Redesigning the strands of a small protein that binds a DUF2087 domain

The target is a DUF2087 domain-containing protein from Archaea, and the sequence shown may be one domain of a longer protein. The site is built mainly on one helix, where Lys88, Leu89, Arg91, Tyr92, His93, Asn95, Arg96 and Ile98 lie. Arg105 adds to it from a strand, and nearby loops supply Ser42, Lys44, Glu45, Gly107 and Leu108. It is a largely basic and polar surface, with Leu89, Tyr92 and Ile98 offering places for nonpolar contact.

Target sequence: MIPEAELIRKEVILRKMDFPSNISLTKNSLLRWCALSTGFISPKESRDKGLIILDALFVLLFTKKENPTTLDIQSFIKEKTKADFSEKLIRYHLNRLIEFGVLSRDGLKYKINPAPNSDDRTSLADSFDYWVKKEINEELAKTKTALEKLQEAYKK

The binder is a minibinder of 68 residues, and most of its contacts come from its four strands. In the starting design, the binder's Asp33 forms a salt bridge with the target's Arg91, and its Asp7 forms one with Lys88. Met35, Leu37 and Leu48 of the binder pack against Tyr92, while Asn63 hydrogen-bonds to both Tyr92 and Asn95. The backbones of Val8 and Ala34 hydrogen-bond to Lys88, and that of Phe62 to Asn95.

Starting design: NSEEIEDVQLTEEEHKKIKKILDKYLGEVLQLDAMRLKVGDKKYFVLLAYAKNKKTGEKKSFNIYIPQ

Predicted starting complex, target first:
């Protein structure tokens, strides 16, 4: 094992993707595109329980304009798909969104993690732009510094 | 490539022991659950924690992955 591997605290995925205009034609293609871009799903994933949970969350948040509980999401999935998703499965995927930075939990309810600099506290895009982009930019700056030091180390 | 979850019930003793450890690192753990997760060939024991930061009072959710 590489000794410096113990310094890893988090892995963030951002995939370079084409964005042709036909992706914007449907909610489902936009959802899959965004989930692939951010690493929420993988390209070879044939079952997408995470996508079903993400869709349910976004319908409740953005269409019904509610801050859902885990049970609200579970009930929505049961009604729409007839599938019984466990509370633990749902919380597992919601925790992934919280760790990503776009979602937060307030008691039993989930909401968009609001960007401090946004006039719209429910904006998913502003949440991403502030929280996720901020974290990535901080890591990029650190990497640049480390690369400068690395190059300098080879001068001796 | 399938995502499979197995529900795990922690005993009272396991819950207390794990909570005591996690309290040290996460703050006050308010909710603690466990599951096993298989994604492709990778297997994890996953702790699902909801904890309050002792310094700020902020509450946050965590997935803690223990490779199997």
């Amino acid at each position: 094992m590489i000794p410096e591997a113990e310094l890893i605290r988090k892995e963030v995925i951002l995939r370079k993707m084409d964005f042709p205009s036909n992706i914007s034609l449907t909610k489902n293609s936009l959802l899959r595109w965004c989930a692939l871009s951010t690493g929420f799903i993988s390209p070879k994933e044939s079952r997408d329980k995470g996508l079903i949970i993400l869709d349910a969350l976004f319908v409740l948040l953005f269409t019904k304009k509610e801050n859902p509980t885990t049970l609200d999401i579970q009930s929505f999935i049961k009604e729409k798909t007839k599938a019984d998703f466990s509370e633990k499965l749902i919380r597992y995927h919601l925790n992934r969104l919280i760790e990503f930075g776009v979602l937060s939990r307030d008691g039993l309810k989930y909401k968009i993690n609001p960007a401090p600099n946004s006039d719209d506290r429910t904006s998913l895009a502003d949440s991403f732009d502030y929280w996720v982009k901020k974290e990535i930019n901080e890591e990029l700056a650190k990497t640049k510094t480390a690369l400068e030091k690395l190059q300098e180390a080879y001068k001796k | 490539n399938s995502e499979e979850i197995e529900d795990v019930q922690l005993t009272e003793e396991e819950h207390k022991k794990i909570k005591k450890i996690l309290d040290k690192y996460l703050g006050e753990v308010l909710q603690l659950d466990a599951m096993r997760l298989k994604v492709g060939d990778k297997k994890y024991f996953v702790l699902l924690a909801y904890a309050k930061n002792k310094k700020t009072g902020e509450k946050k959710s965590f997935n803690i992955y223990i490779p199997q």

Everything here, structures and outcomes alike, is computed rather than measured. Each design is compared with the reference, the best design so far, and replaces it only if it is predicted to be better.

1. Is the L48I variant a poorer binder of the target than the reference, here the starting design?

Result: no, it is predicted to be a better binder, and it becomes the new reference. Residue 48 sits on the binder's third strand, where Leu48 packs on the target's Arg91 and Tyr92. Ile48 keeps both contacts and adds Lys88. Elsewhere, the binder's Ser61 gains a hydrogen bond to Asn95, while Ile5, Leu37 and Lys60 lose their packing on Leu89, Tyr92 and Ile98. A likely reason for the gain is that isoleucine, branched close to the backbone, suits a strand and still offers a nonpolar surface to the helix.

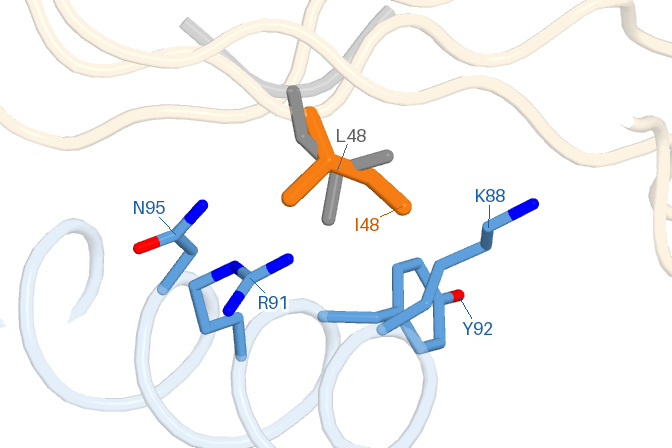
Close-up of L48I, with the old side chain in gray, the new one in orange and the target's Lys88, Arg91, Tyr92 and Asn95 in blue. Dashes in these pictures mark polar contacts in a single prediction; the text counts only contacts that most of the models share.

2. Does A34D improve binding to the target?

Result: no, it is predicted to make binding much worse, so the L48I design stays as the reference. Residue 34 is on the second strand, where the backbone of Ala34 hydrogen-bonds to the target's Lys88. With Asp34 the prediction settles on no reliable arrangement, so no replacement contacts can be read. An acid near a lysine might sound attractive, but the small alanine may be there because a larger side chain does not fit.

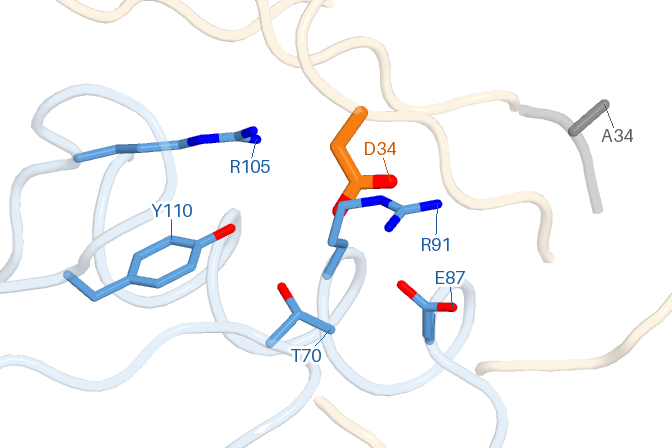
Close-up of A34D, with the variant laid onto the earlier design's pose and the target's Thr70, Glu87, Arg91, Arg105 and Tyr110 drawn.

3. Tell me if Y50W compromises binding.

Result: it doesn't; the design is predicted to bind better, and it becomes the reference. Residue 50 is on the third strand. Tyr50 packs on the target's Arg105 and uses its side chain to hydrogen-bond to the backbone of Gly107. Trp50 gives up that hydrogen bond but packs on Arg105, Gly107 and Leu108, and the binder's Gln31 now also packs on Arg91. The larger aromatic surface of tryptophan probably more than repays the lost hydrogen bond.

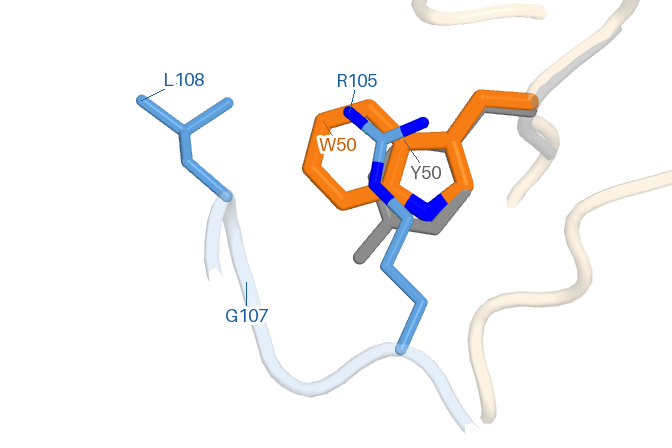
Close-up of Y50W, with the target's Arg105, Gly107 and Leu108 drawn.

4. Tag the variant carrying M35L and F62M together with one of: better, worse, tie.

Result: better, by prediction, and both substitutions are carried forward in the new reference. Residue 35 is on the second strand, where Met35 packs on the target's Lys88 and Tyr92; Leu35 keeps only Tyr92. Residue 62 is on the fourth strand, and its backbone hydrogen bond to Asn95 is the same with methionine as with phenylalanine. The binder's Ile5 also packs on Leu89 again. The contacts do not clearly explain the gain, and because the substitutions arrive together, neither can be given the credit.

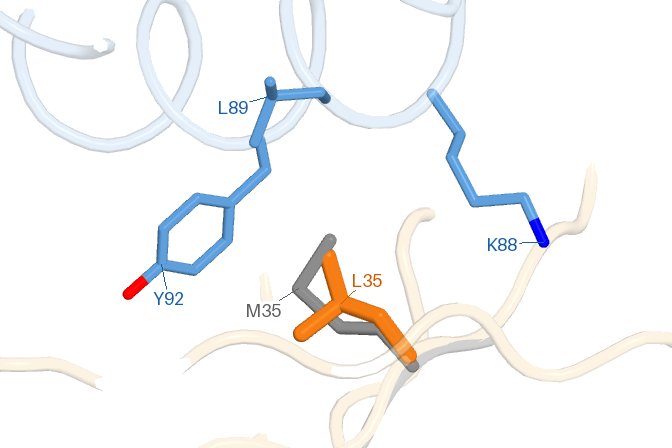
Close-up of M35L, with the target's Lys88, Leu89 and Tyr92 drawn.

5. Is the D33M variant a poorer binder of the target than the reference?

Result: yes, it is predicted to be a far poorer binder, and the reference is unchanged. Residue 33 is on the second strand, where Asp33 packs on the target's Lys88 and forms a salt bridge with Arg91. Met33 still packs on both residues, and the binder's Leu35 picks up Lys88, but Gln31 loses its hydrogen bond to Arg105. The likeliest reason is charge: methionine can touch these basic residues but cannot pair with them as an acid does.

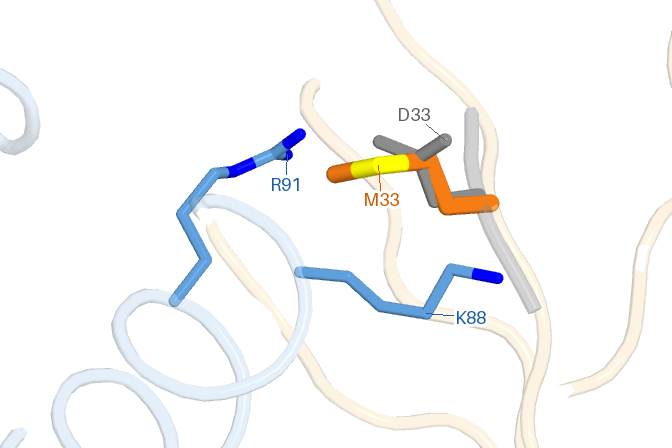
Close-up of D33M, with the target's Lys88 and Arg91 drawn.

6. Does K43T improve binding to the target?

Result: no, it is predicted to be roughly neutral, and the reference stays. Residue 43 is on the third strand, but neither Lys43 nor Thr43 has a steady contact with the target. The substitution swaps a long, charged side chain for a short, polar one, yet at a position that takes no direct part in the interface, so a small effect is what one would expect.

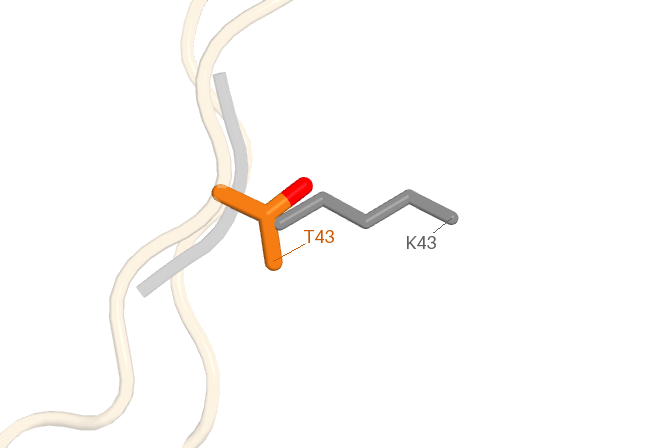
Close-up of K43T, where no target residue is close enough to be drawn.

7. Tell me if V8D and M62P, made together, compromise binding.

Result: yes, binding is predicted to be compromised, and the reference is kept. Residue 8 is in a loop, and its backbone hydrogen bond to the target's Lys88 persists with Asp8. Residue 62, on the fourth strand, likewise keeps its backbone hydrogen bond to Asn95 with Pro62. What changes is next door: the binder's Ser61 now bonds to Asn95 through its backbone rather than its side chain. Proline's stiffness might disturb the strand, but the contacts do not settle the matter, and the pair cannot show which substitution does the harm.

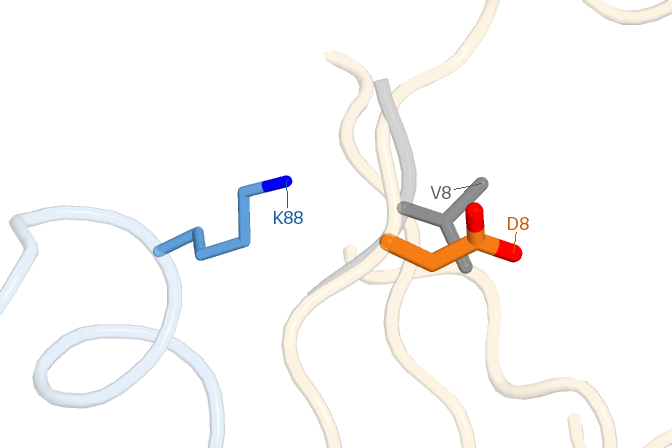
Close-up of V8D, with the target's Lys88 drawn.

8. Tag the D23E variant with one of: better, worse, tie.

Result: tie, by prediction, so the reference remains. Residue 23 is on the binder's helix, and neither Asp23 nor Glu23 has a steady contact with the target. The binder's Asp33 gains a salt bridge with Lys88, though this brings no clear predicted benefit. The substitution keeps the negative charge and adds only a little length away from the interface, which fits a neutral outcome.

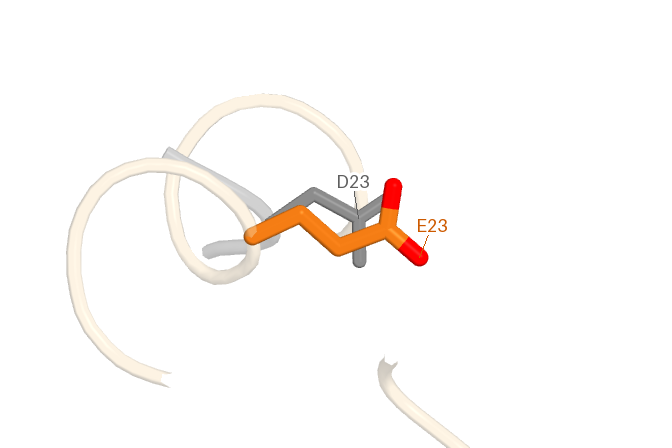
Close-up of D23E, where no target residue is close enough to be drawn.

9. Is the N63Y variant a poorer binder of the target than the reference?

Result: yes, a much poorer one by prediction, and the reference holds. Residue 63 is on the fourth strand. The side chain of Asn63 hydrogen-bonds to the backbone of the target's Tyr92 and also to Asn95, and it packs on both residues. With Tyr63 no dependable arrangement is predicted, so its contacts cannot be described. Tyrosine is far bulkier and lacks asparagine's amide, so it probably cannot take over the same role.

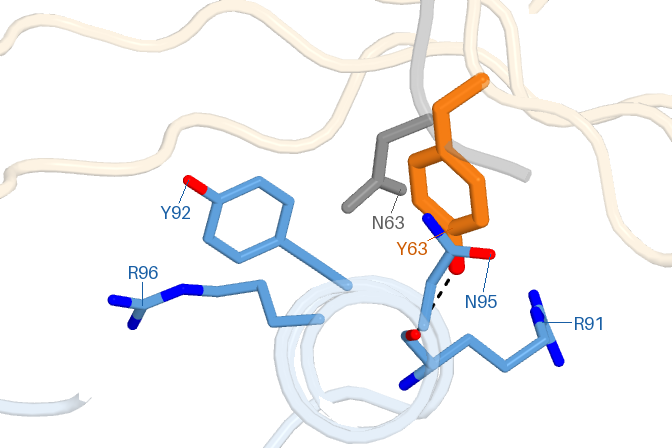
Close-up of N63Y, with the target's Arg91, Tyr92, Asn95 and Arg96 drawn.

10. Does S61E improve binding to the target?

Result: no, it is predicted to make binding much worse, and the reference stands. Residue 61 is also on the fourth strand, where Ser61 hydrogen-bonds to the target's Asn95 and Arg105 and packs on Arg105. Glu61 forms a salt bridge with Arg105 and packs on Asn95, Ile98 and Arg105, but the hydrogen bond to Asn95 is gone. The new salt bridge apparently does not make up for losing the short, polar serine's bond.

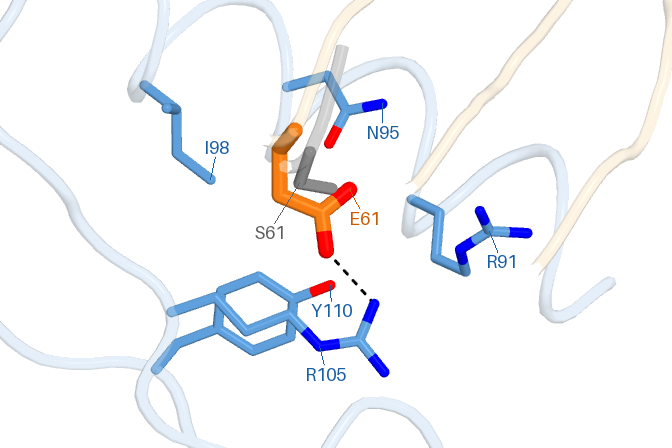
Close-up of S61E, with the target's Arg91, Asn95, Ile98, Arg105 and Tyr110 drawn.

11. Tell me if E3I and S61L, made together, compromise binding.

Result: yes, binding is predicted to be badly compromised, and the reference is unchanged. Residue 3 is on the first strand, where Glu3 sits close to the target's Glu45, a like charge. Ser61 holds its hydrogen bonds to Asn95 and Arg105. With Ile3 and Leu61, no trustworthy arrangement emerges for either side chain. Leucine cannot form serine's side-chain hydrogen bonds, which may contribute, but the pair does not reveal how much each substitution matters.

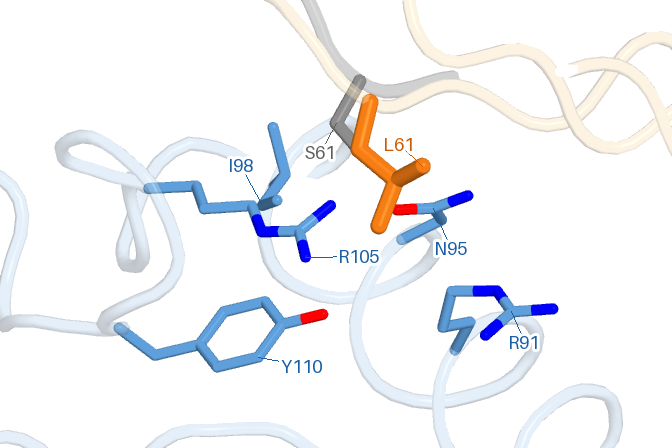
Close-up of S61L, with the target's Arg91, Asn95, Ile98, Arg105 and Tyr110 drawn.

12. Tag the I5L variant with one of: better, worse, tie.

Result: tie, by prediction, and the reference is kept. Residue 5 is on the first strand, where Ile5 packs on the target's Leu89 and Tyr92. Leu5 keeps Tyr92 but loses Leu89, while the binder's Leu35 gains packing on Lys88. The two side chains are equally nonpolar and alike in size, so it is reasonable that one can stand in for the other.

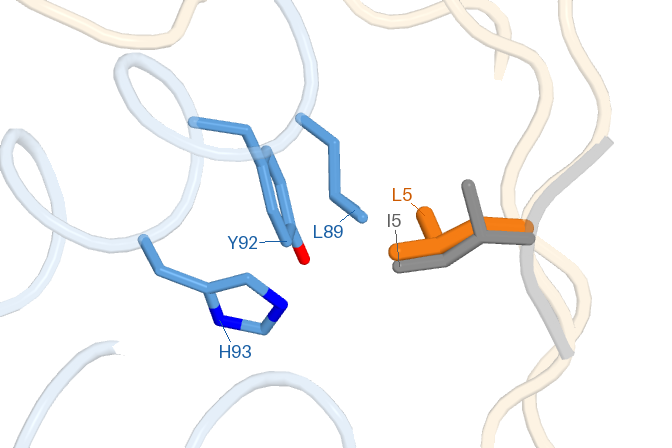
Close-up of I5L, with the target's Leu89, Tyr92 and His93 drawn.

13. Is the A34R variant a poorer binder of the target than the reference?

Result: yes, it is predicted to be far poorer, and the reference stays. This is the second-strand position whose backbone hydrogen-bonds to the target's Lys88. As with Asp34, no reliable arrangement is predicted for Arg34. Since an acid and a base both fare badly here, charge alone is a poor explanation; what they share is a side chain larger than alanine's, so limited room is the more likely one.

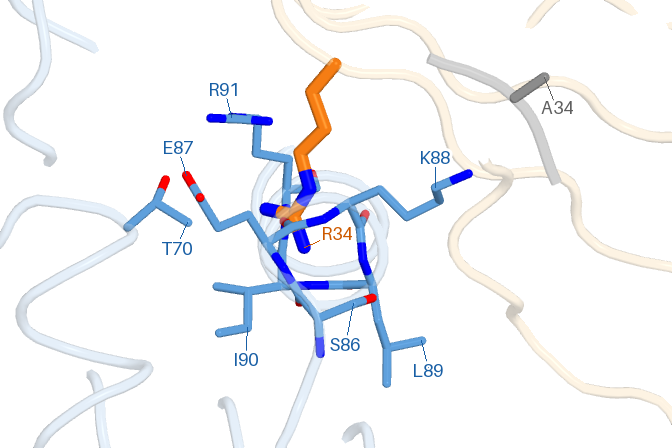
Close-up of A34R, with the variant laid onto the earlier design's pose and the target's Thr70, Ser86, Glu87, Lys88, Leu89, Ile90 and Arg91 drawn.

14. Does S2D improve binding to the target?

Result: no, it is predicted to be roughly neutral, and the reference remains. Residue 2 is in a loop near the binder's start, and Ser2 has no steady contact with the target. Asp2 makes only marginal contact with Ser42, Lys44 and Glu45. The new negative charge should be drawn to Lys44 but repelled by Glu45, which may be why little changes.

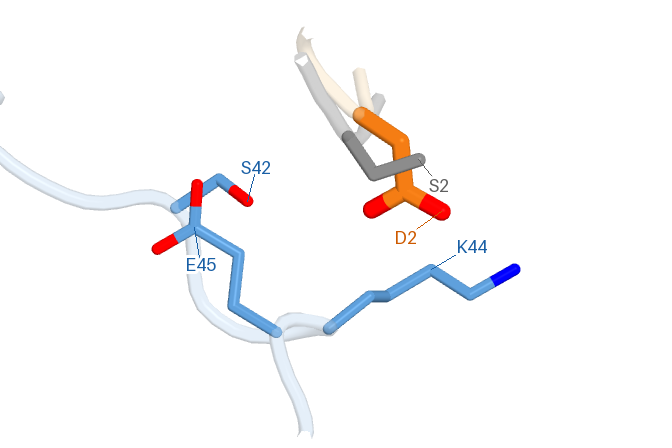
Close-up of S2D, with the target's Ser42, Lys44 and Glu45 drawn.

15. Tell me if S61D compromises binding.

Result: yes, binding is predicted to be compromised, and the reference is retained. Ser61 hydrogen-bonds to the target's Asn95 and Arg105. Asp61 forms a salt bridge with Arg105 and packs on Ile98, but its hydrogen bond to Asn95 is lost. As with Glu61, pairing with the arginine does not seem to compensate for that loss, although the predicted harm is less severe with the shorter acid.

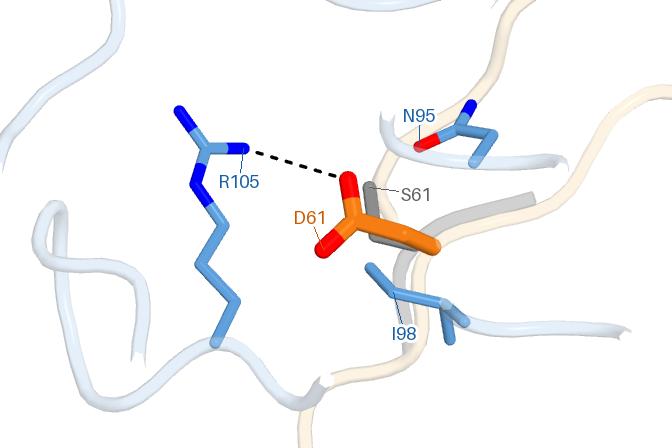
Close-up of S61D, with the target's Asn95, Ile98 and Arg105 drawn.

16. Tag the N63Q variant with one of: better, worse, tie.

Result: worse, and by a large margin in the prediction, so the reference stands. Asn63 hydrogen-bonds to the target's Asn95 and to the backbone of Tyr92. Gln63 carries the same amide group on a longer side chain, yet no dependable arrangement is predicted. Because the chemistry is otherwise so similar, the added length is the likely problem.

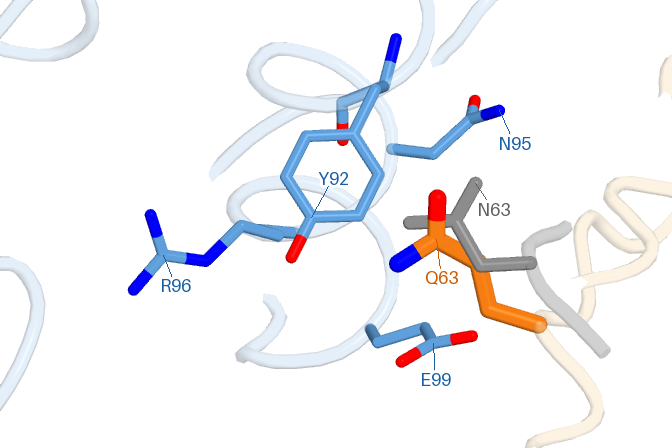
Close-up of N63Q, with the target's Tyr92, Asn95, Arg96 and Glu99 drawn.

17. Is the S61Y variant a poorer binder of the target than the reference?

Result: yes, it is predicted to be far poorer, and the reference is unchanged. Tyr61 packs on the target's Ile98 and Arg105, but the hydrogen bonds Ser61 makes to Asn95 and Arg105 are lost. The disturbance spreads: the binder's Gln31 loses its hydrogen bond to Arg105, and Trp50 loses its packing on Arg105 and Gly107. The backbone of Asn63 gains a hydrogen bond to Glu99. The bulky ring probably crowds out neighbors that share the same arginine.

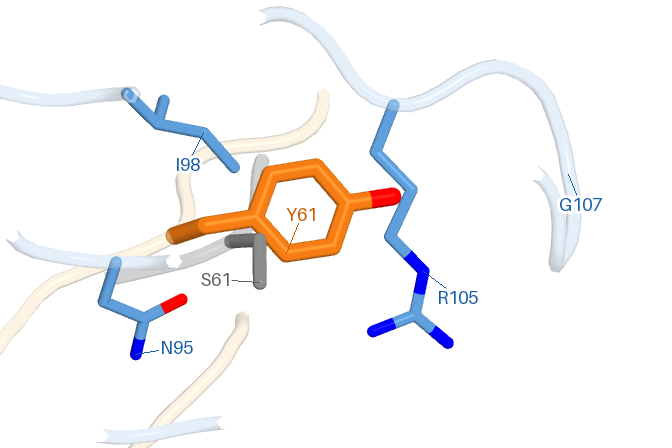
Close-up of S61Y, with the target's Asn95, Ile98, Arg105 and Gly107 drawn.

The best design overall is therefore the reference set in the fourth trial, which carries L48I, Y50W, M35L and F62M. It is predicted to be far better than the starting design, with a confidently modelled interface.

Final design: NSEEIEDVQLTEEEHKKIKKILDKYLGEVLQLDALRLKVGDKKYFVLIAWAKNKKTGEKKSMNIYIPQ

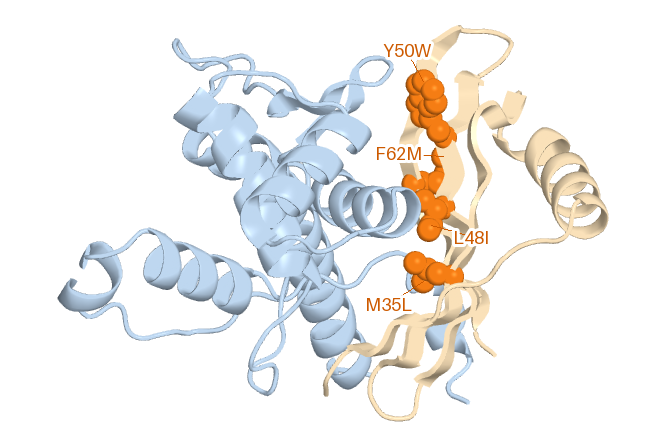
The whole final complex, with the target in pale blue, the binder in pale orange and the side chains that differ from the start shown as orange spheres.

What does this target want from a binder? The predictions favor a strand surface that matches the helix closely. Opposite Lys88, Arg91 and Tyr92, position 48 does well with a nonpolar, branched isoleucine, and position 5 accepts either isoleucine or leucine. Position 50 favors a broad aromatic side chain, tryptophan over tyrosine, to cover Arg105, Gly107 and Leu108. Leucine at 35 and methionine at 62 belong to the best design, but their separate contributions remain unknown.

The polar positions are less forgiving. Position 33 favors an acid to pair with Arg91, and methionine's packing is no substitute. Position 63 favors asparagine: tyrosine and even glutamine are predicted to fail. Position 61 favors a small serine that can hydrogen-bond to Asn95 and Arg105; either acid gains a salt bridge but is still predicted to bind less well, and tyrosine also does poorly. Position 34 favors alanine over aspartate or arginine, probably because space is tight.

The advice, then, is to avoid adding bulk at 34, 61 or 63, and not to assume that a new salt bridge pays for a lost hydrogen bond. Changes at 2, 23 and 43, away from the main contacts, are predicted to matter little. The losses seen with V8D plus M62P, and with E3I plus S61L, are reasons for caution, but not verdicts on the individual substitutions.